Engineer: The target is a bacterial YdhG-like domain-containing protein, or possibly one domain of it: MTSRKAKPKTIDEYLAGVKADYREALEKLRQTIRAVVPNAEECISYGIPAFRLNGRLLVGFGAWADHCSFYPMSSTTLRKFQRDMKNFQTSKGTLRFSPDKPLPARFVKKLVQARIAENRG

The starting binder is a nanobody: EVQLVESGGGLVQPGGSLTLSCAASGFTSSIDLYAWYRQAPGKKRELVAFILDGGDTKYMDSVKGRFTISRDNAKNSVYLQMNSLRAEDTAVYYCAALAFDTDRESWGQGTLVTVSS

Structure prediction before any mutation:
């Protein structure tokens, strides 16, 4: 027997295994990202929900024991938004949030747009 | 070129402990994610644990509470502390590293852990 539940291969499968409030918050984040980049490919990379654009990682997110995370996946993007970042809980390229205090959609859209511009290169 | 070198494997009795180490070199970007995988004879390679640069971790269910992954970014190293070892933990353990900027995955050659009386 495999030693555990099947590992998720899609973002839908990942979110099905997440607590309901975390799942709701991450689904809203997922849809915010999809609205900015509807042609990005959803994937699971090392067990983490992620988006690829033109074959390259763009952004990702995850649920953890006591928080959610958003991953801009670029030190260049993080430097661009350094001032905006001080209003949020951050740790080395990670934006942490709780389900009851989600990242503002406007800010997520700005980060995704910056990542799109970087990846065109 | 990027290299990952595992160490710390060996023979240990059930209930014992081991610390695996993996040192990375040759990366031009910071390493965003380290992972430990394992492969027992006749089995598929399976993810044991991973750790992100920000400190987020994940473990397979059967090792939760027994194994701890950690990283030392100054040394470009990742560790796996394995406690309360069981016979089913016997496997070759592989270190993997991913740099998001390059989307480049690198693997070590593995270190054997044998849990046997």

How does it sit on the target?

Analyst: Every structure and binding effect here is a computational prediction, not a measurement. Numbering runs sequentially along each chain, without an antibody scheme.

In the binder's CDR2, Phe50 rests on target Trp64, Leu52 on Ile48, Trp64 and Tyr71, and Asp53 on Lys92. The Gly54 backbone hydrogen-bonds to target Ser91 and Arg96. Asp56 hydrogen-bonds to target Trp64, His67, Ser69 and Tyr71, lies against Trp64 and forms a salt bridge with Arg96.

In CDR3, Leu98 and Glu105 lean on target Tyr46, and Phe100 meets target Met73. Asp103 forms a salt bridge with target Arg52 and touches Leu57.

Engineer: What happens with Phe50Tyr and Asp103Pro together?

Analyst: The variant ranks lower than the start. It has no reliably modelled pose, so its new contacts are unknown. Tyrosine adds a hydroxyl near target Trp64, while proline removes the charge that pairs with target Arg52 and restricts the CDR3 backbone. This pair cannot separate the two effects.

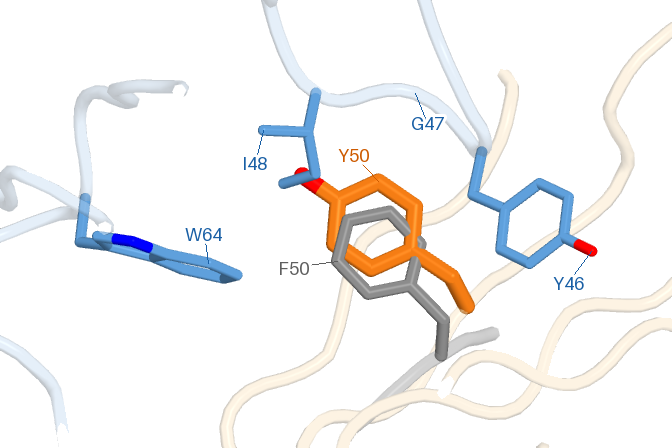
Phe50Tyr near target Tyr46, Gly47, Ile48 and Trp64, with the old side chain gray, the new one orange and target residues blue. Only one of the repeated predictions is pictured each time, with dashes for its possible hydrogen bonds; the description keeps to bonds found in a majority of the models.

Engineer: And Leu98Met, in CDR3?

Analyst: It is predicted to be harmless but no improvement, so the start remains the current lead. Methionine lies against target Tyr46 as leucine does, which suggests that either nonpolar chain can serve. Elsewhere, binder Leu52 loses its contact with target Trp64.

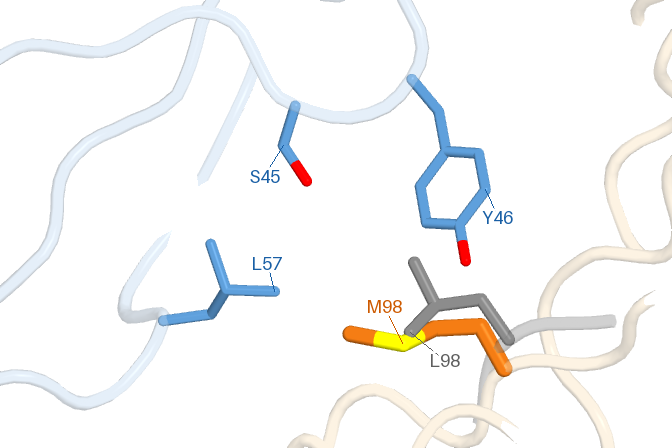
Leu98Met beside target Ser45, Tyr46 and Leu57.

Engineer: What about Asp56Phe, in CDR2?

Analyst: Predicted affinity falls. The variant cannot be placed with confidence, but a phenyl ring can supply neither aspartate's hydrogen bonds nor its salt bridge to target Arg96. Losing those is a likely cause.

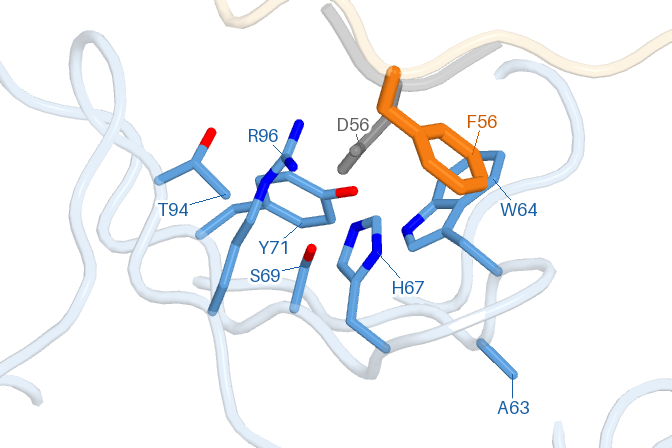
Asp56Phe, laid onto the earlier design's pose, among target Trp64, His67, Ser69, Tyr71 and Arg96.

Engineer: How does Phe100Gly fare?

Analyst: It is a poorer predicted binder, with an uncertain pose. Glycine removes the ring that covers target Met73 and makes CDR3 more flexible. Either the lost nonpolar contact or the looser loop could account for that.

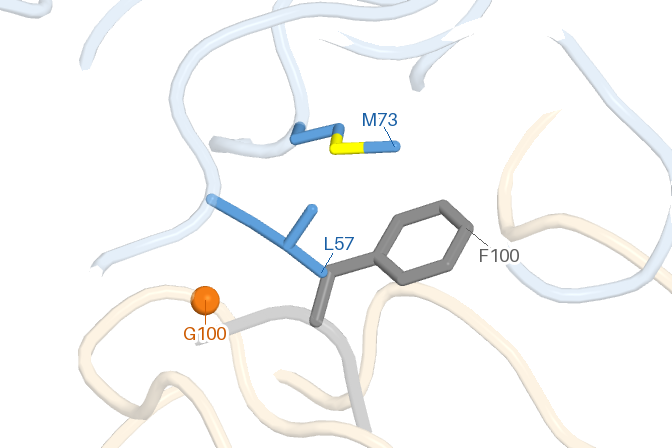
Phe100Gly near target Leu57 and Met73.

Engineer: Suppose Ala35Ile, in CDR1, comes with Asp56Trp?

Analyst: The pair is predicted to be harmful, and no dependable pose emerges. Ala35 has no consistent target contact, so a larger residue there might affect the nanobody's own packing. Tryptophan puts a bulky, neutral ring where aspartate meets the target's polar groups. Neither replacement can be blamed alone.

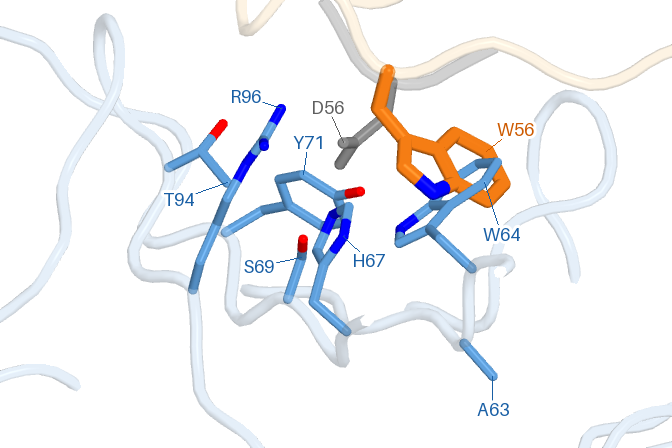
Asp56Trp, overlaid on the earlier design's pose, with target Trp64, His67, Ser69, Tyr71 and Arg96.

Engineer: What does Gly54Ser do?

Analyst: It is predicted to diminish binding, and its placement is unresolved. Glycine reaches target Ser91 and Arg96 through its backbone. Serine has the same backbone groups, so the trouble may be crowding, or a loop shape that only glycine adopts easily.

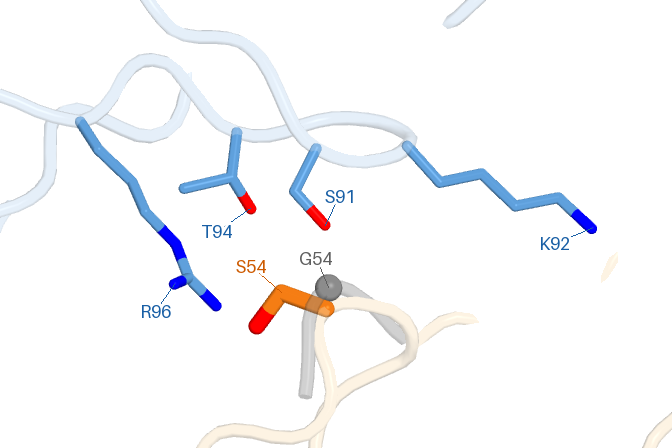
Gly54Ser beside target Ser91, Lys92, Thr94 and Arg96.

Engineer: And Asp56Ala?

Analyst: That ranks lower, without a trustworthy pose. Alanine is too small to crowd the site, so bulk alone cannot explain the results at this position. Like the aromatic replacements, it lacks the carboxylate that engages target Arg96 and its neighbors.

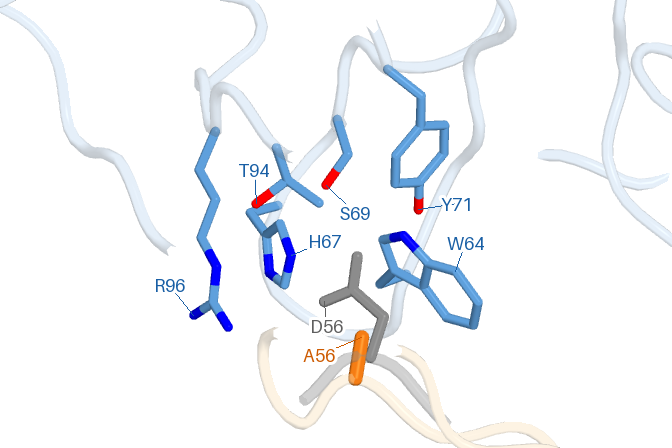
Asp56Ala among target Trp64, His67, Ser69, Tyr71 and Arg96.

Engineer: How about Gly54Tyr?

Analyst: Predicted affinity falls, and the new contacts cannot be assigned. With both small serine and large tyrosine disfavored, the backbone's approach to target Ser91 and Arg96 seems to work best without a side chain.

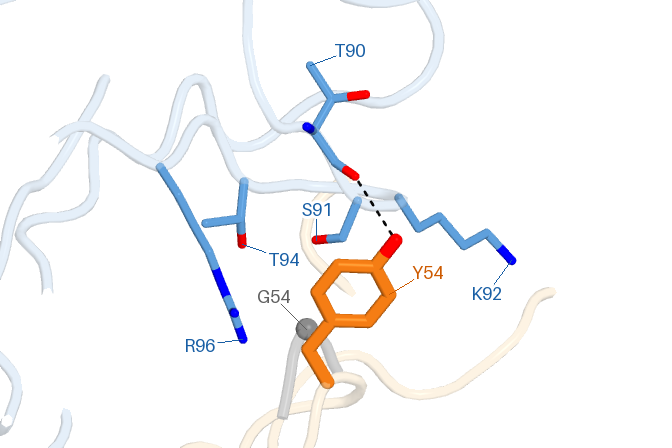
Gly54Tyr near target Thr90, Ser91, Lys92 and Arg96.

Engineer: What comes of Thr57Lys, also in CDR2?

Analyst: It is predicted to boost binding, and this variant becomes the current lead. Lysine is longer than threonine and adds a positive charge, but both only graze target Trp64. The contacts do not explain the gain.

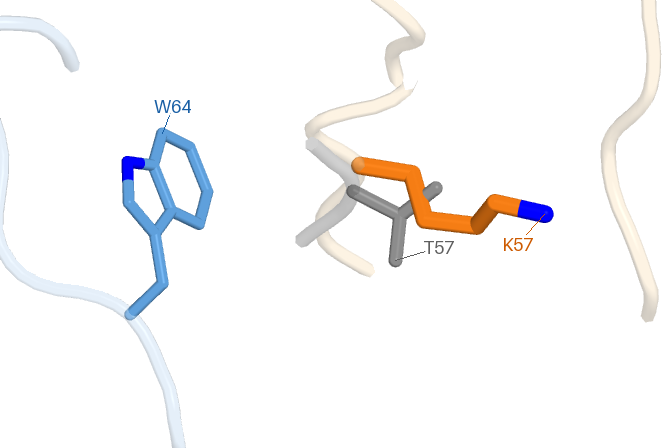
Thr57Lys beside target Trp64.

Engineer: With Lys57 carried forward, what does Glu105Leu do?

Analyst: Predicted affinity rises, so Leu105 joins the current lead. Glutamate both hydrogen-bonds to target Tyr46 and lies against it. Leucine keeps only the packing, and its nonpolar surface may suit the ring better.

Other shifts could contribute. Binder Phe50 gains contact with target Gly47, Gly54 gains a backbone-to-backbone hydrogen bond with target Lys92, and the Asp103 backbone bonds to target Tyr46. Meanwhile, binder Leu33 loses contact with Tyr46, and binder Asp101 loses a hydrogen bond to target Ser75.

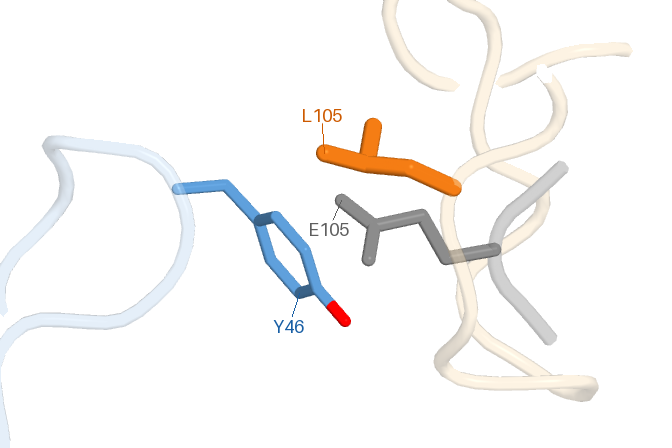
Glu105Leu beside target Tyr46.

Engineer: What about Phe100Trp?

Analyst: It ranks far lower than the current lead and has no reliable pose. Tryptophan is still aromatic, but its double ring may not fit where phenylalanine meets target Met73. Together with the glycine result, that suggests a preference for a ring of phenylalanine's size.

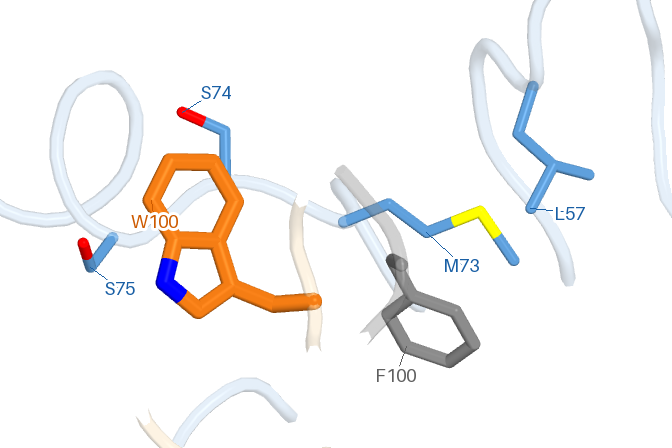
Phe100Trp, laid onto the earlier design's pose, near target Leu57, Met73, Ser74 and Ser75.

Engineer: And Phe50Tyr as a single replacement?

Analyst: It is predicted to be very harmful. In the current lead, Phe50 touches target Gly47, Ile48 and Trp64, whereas tyrosine keeps only Trp64. Binder Asp103 also loses its hydrogen bonds to target Tyr46. The extra hydroxyl probably fits poorly on this largely nonpolar patch.

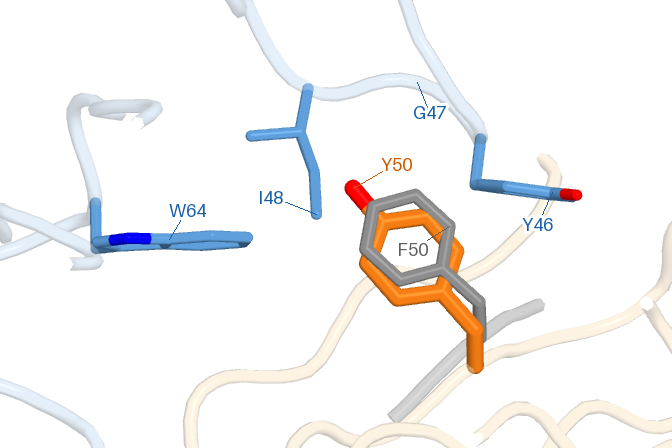
Phe50Tyr with target Tyr46, Gly47, Ile48 and Trp64.

Engineer: How does Phe50Leu compare with the current lead?

Analyst: It is a poorer predicted binder. Leucine only brushes target Tyr46, Gly47 and Trp64. Binder Leu52 gains contact with Trp64, but Gly54 loses its backbone bond to target Lys92. Being nonpolar is apparently not enough without the reach and flat face of phenylalanine.

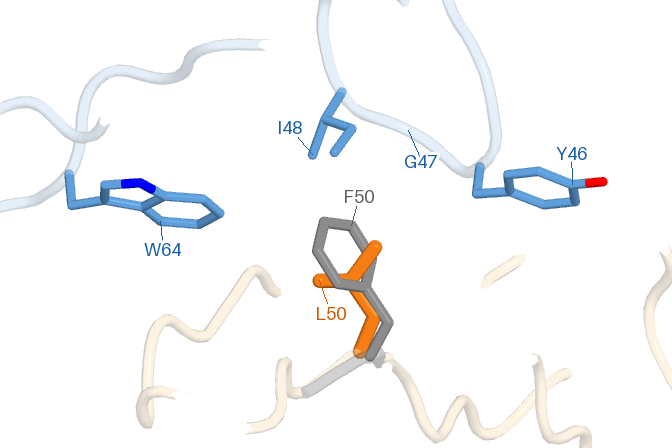
Phe50Leu with target Tyr46, Gly47, Ile48 and Trp64.

Engineer: What if Leu52Ile is combined with Asp56Phe?

Analyst: Predicted affinity falls sharply, and the pose is uncertain. Isoleucine branches closer to the backbone, which could disturb the fit that leucine has on target Ile48 and Tyr71. Asp56Phe removes the carboxylate and is already disfavored alone, so the share due to Leu52Ile is unknown.

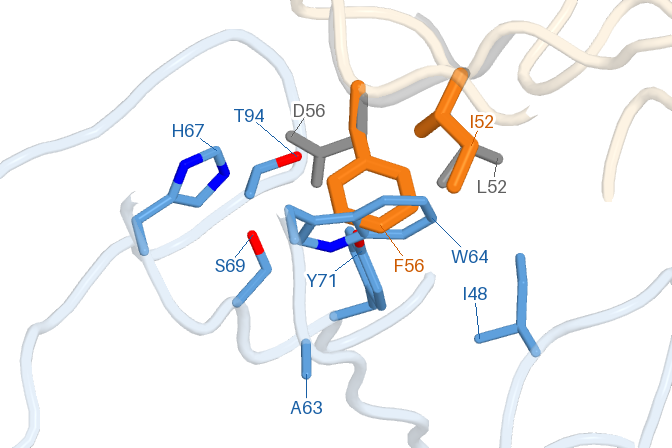
Leu52Ile and Asp56Phe, overlaid on the earlier design's pose, near target Ile48, Trp64, His67 and Tyr71.

Engineer: And Asp56Tyr with Arg104Val?

Analyst: That variant ranks far lower and cannot be placed reliably. Arg104, in CDR3, only skims target Tyr46, while Asp56 holds a polar network that tyrosine's hydroxyl is unlikely to reproduce. Position 56 is the natural suspect, though this pair does not isolate it.

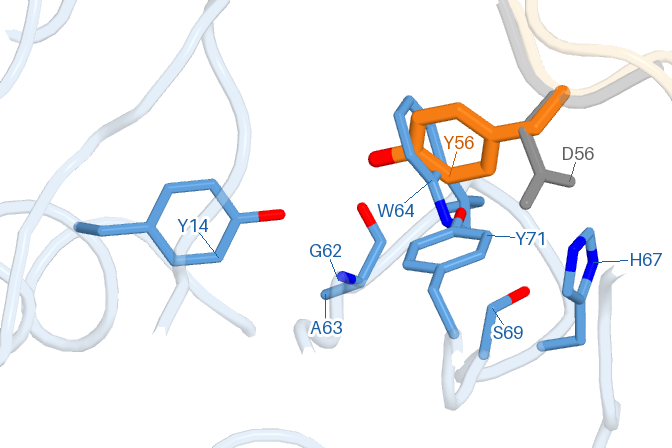
Asp56Tyr, laid onto the earlier design's pose, among target Trp64, His67, Ser69 and Tyr71.

Engineer: How do Ser30Asp and Leu98Lys fare together?

Analyst: They are predicted to be helpful, and both enter the current lead. Ser30, in CDR1, has no consistent target contact. Aspartate there touches and hydrogen-bonds to target Ser75 and forms a salt bridge with target Lys92. Lys98 lies against target Tyr46 as leucine does, plausibly through its hydrocarbon stem.

Binder Leu33 regains Tyr46, and Asp53 trades packing on target Lys92 for hydrogen bonds to Ser91 and the Gly93 backbone. Phe50 loses target Gly47, and Gly54 loses its bond to target Ser91. The new salt bridge is an appealing explanation, but neither replacement is seen alone.

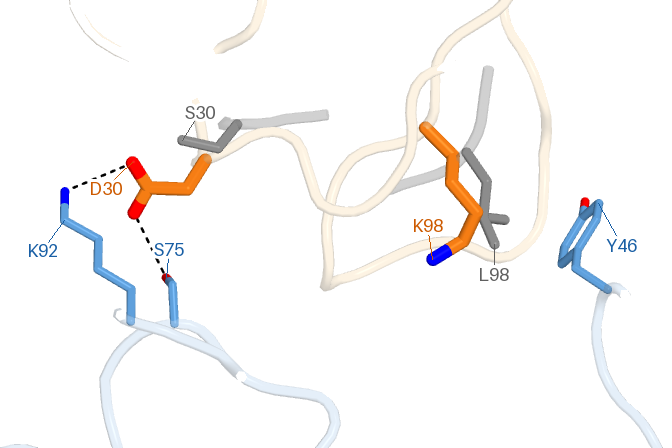
Ser30Asp and Leu98Lys with target Tyr46, Ser75 and Lys92.

Engineer: What does Lys57Phe do?

Analyst: Predicted affinity is about unchanged, so the current lead keeps lysine. Both side chains make only glancing contact with target Trp64. Since neutral phenylalanine does about as well, positive charge is unlikely to be the whole reason lysine outranks threonine.

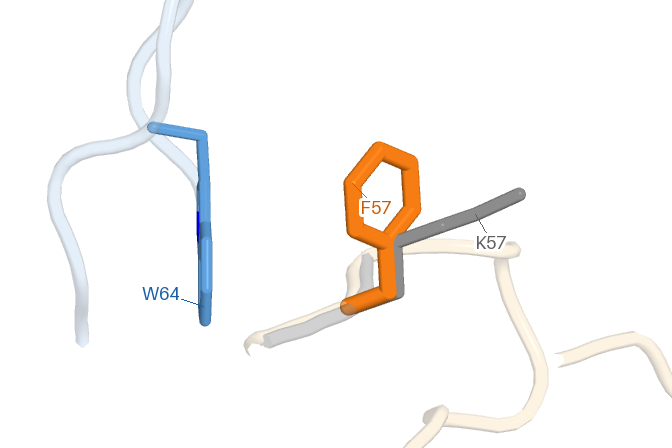
Lys57Phe beside target Trp64.

Engineer: Which design ranks highest overall?

Analyst: The one carrying Ser30Asp, Thr57Lys, Leu98Lys and Glu105Leu. It is a far better predicted binder than the start, and its interface is modelled with confidence.

Its sequence is: EVQLVESGGGLVQPGGSLTLSCAASGFTSDIDLYAWYRQAPGKKRELVAFILDGGDKKYMDSVKGRFTISRDNAKNSVYLQMNSLRAEDTAVYYCAAKAFDTDRLSWGQGTLVTVSS

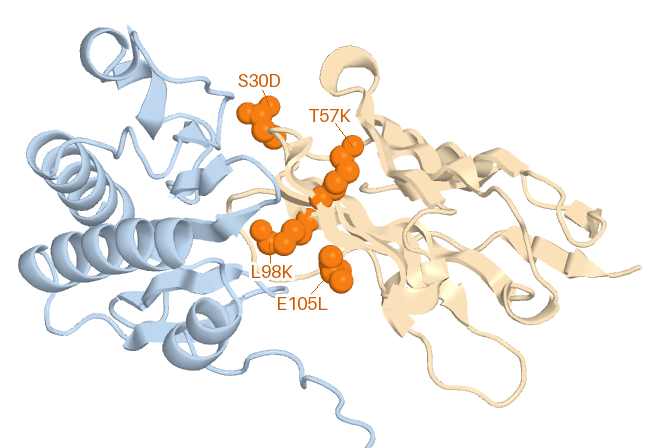
The whole final complex, with the target pale blue, the binder pale orange and side chains that differ from the start as orange spheres.

Engineer: So what does this target want from a binder?

Analyst: In CDR2, the predictions favor aspartate at 56, bonded to target Trp64, His67, Ser69, Tyr71 and Arg96. They favor glycine at 54, with its backbone against target Arg96, and phenylalanine at 50, on target Ile48 and Trp64. In CDR3, they favor phenylalanine at 100, over target Met73, Ser74, Ser75 and Gly93.

Target Tyr46 appears to welcome hydrocarbon surface, supplied by binder Leu33, Leu105 and probably the stem of Lys98. Asp30, facing target Lys92, is favored in combination with Lys98. Binder Asp53 and Asp103 add polar contacts, though no variant isolates their value. Position 57 accepts lysine or phenylalanine.

The predictions argue against alanine or aromatic rings at 56, a side chain at 54, tyrosine or leucine at 50, and removing or enlarging the ring at 100. They favor keeping those core residues and adjusting the positions around them.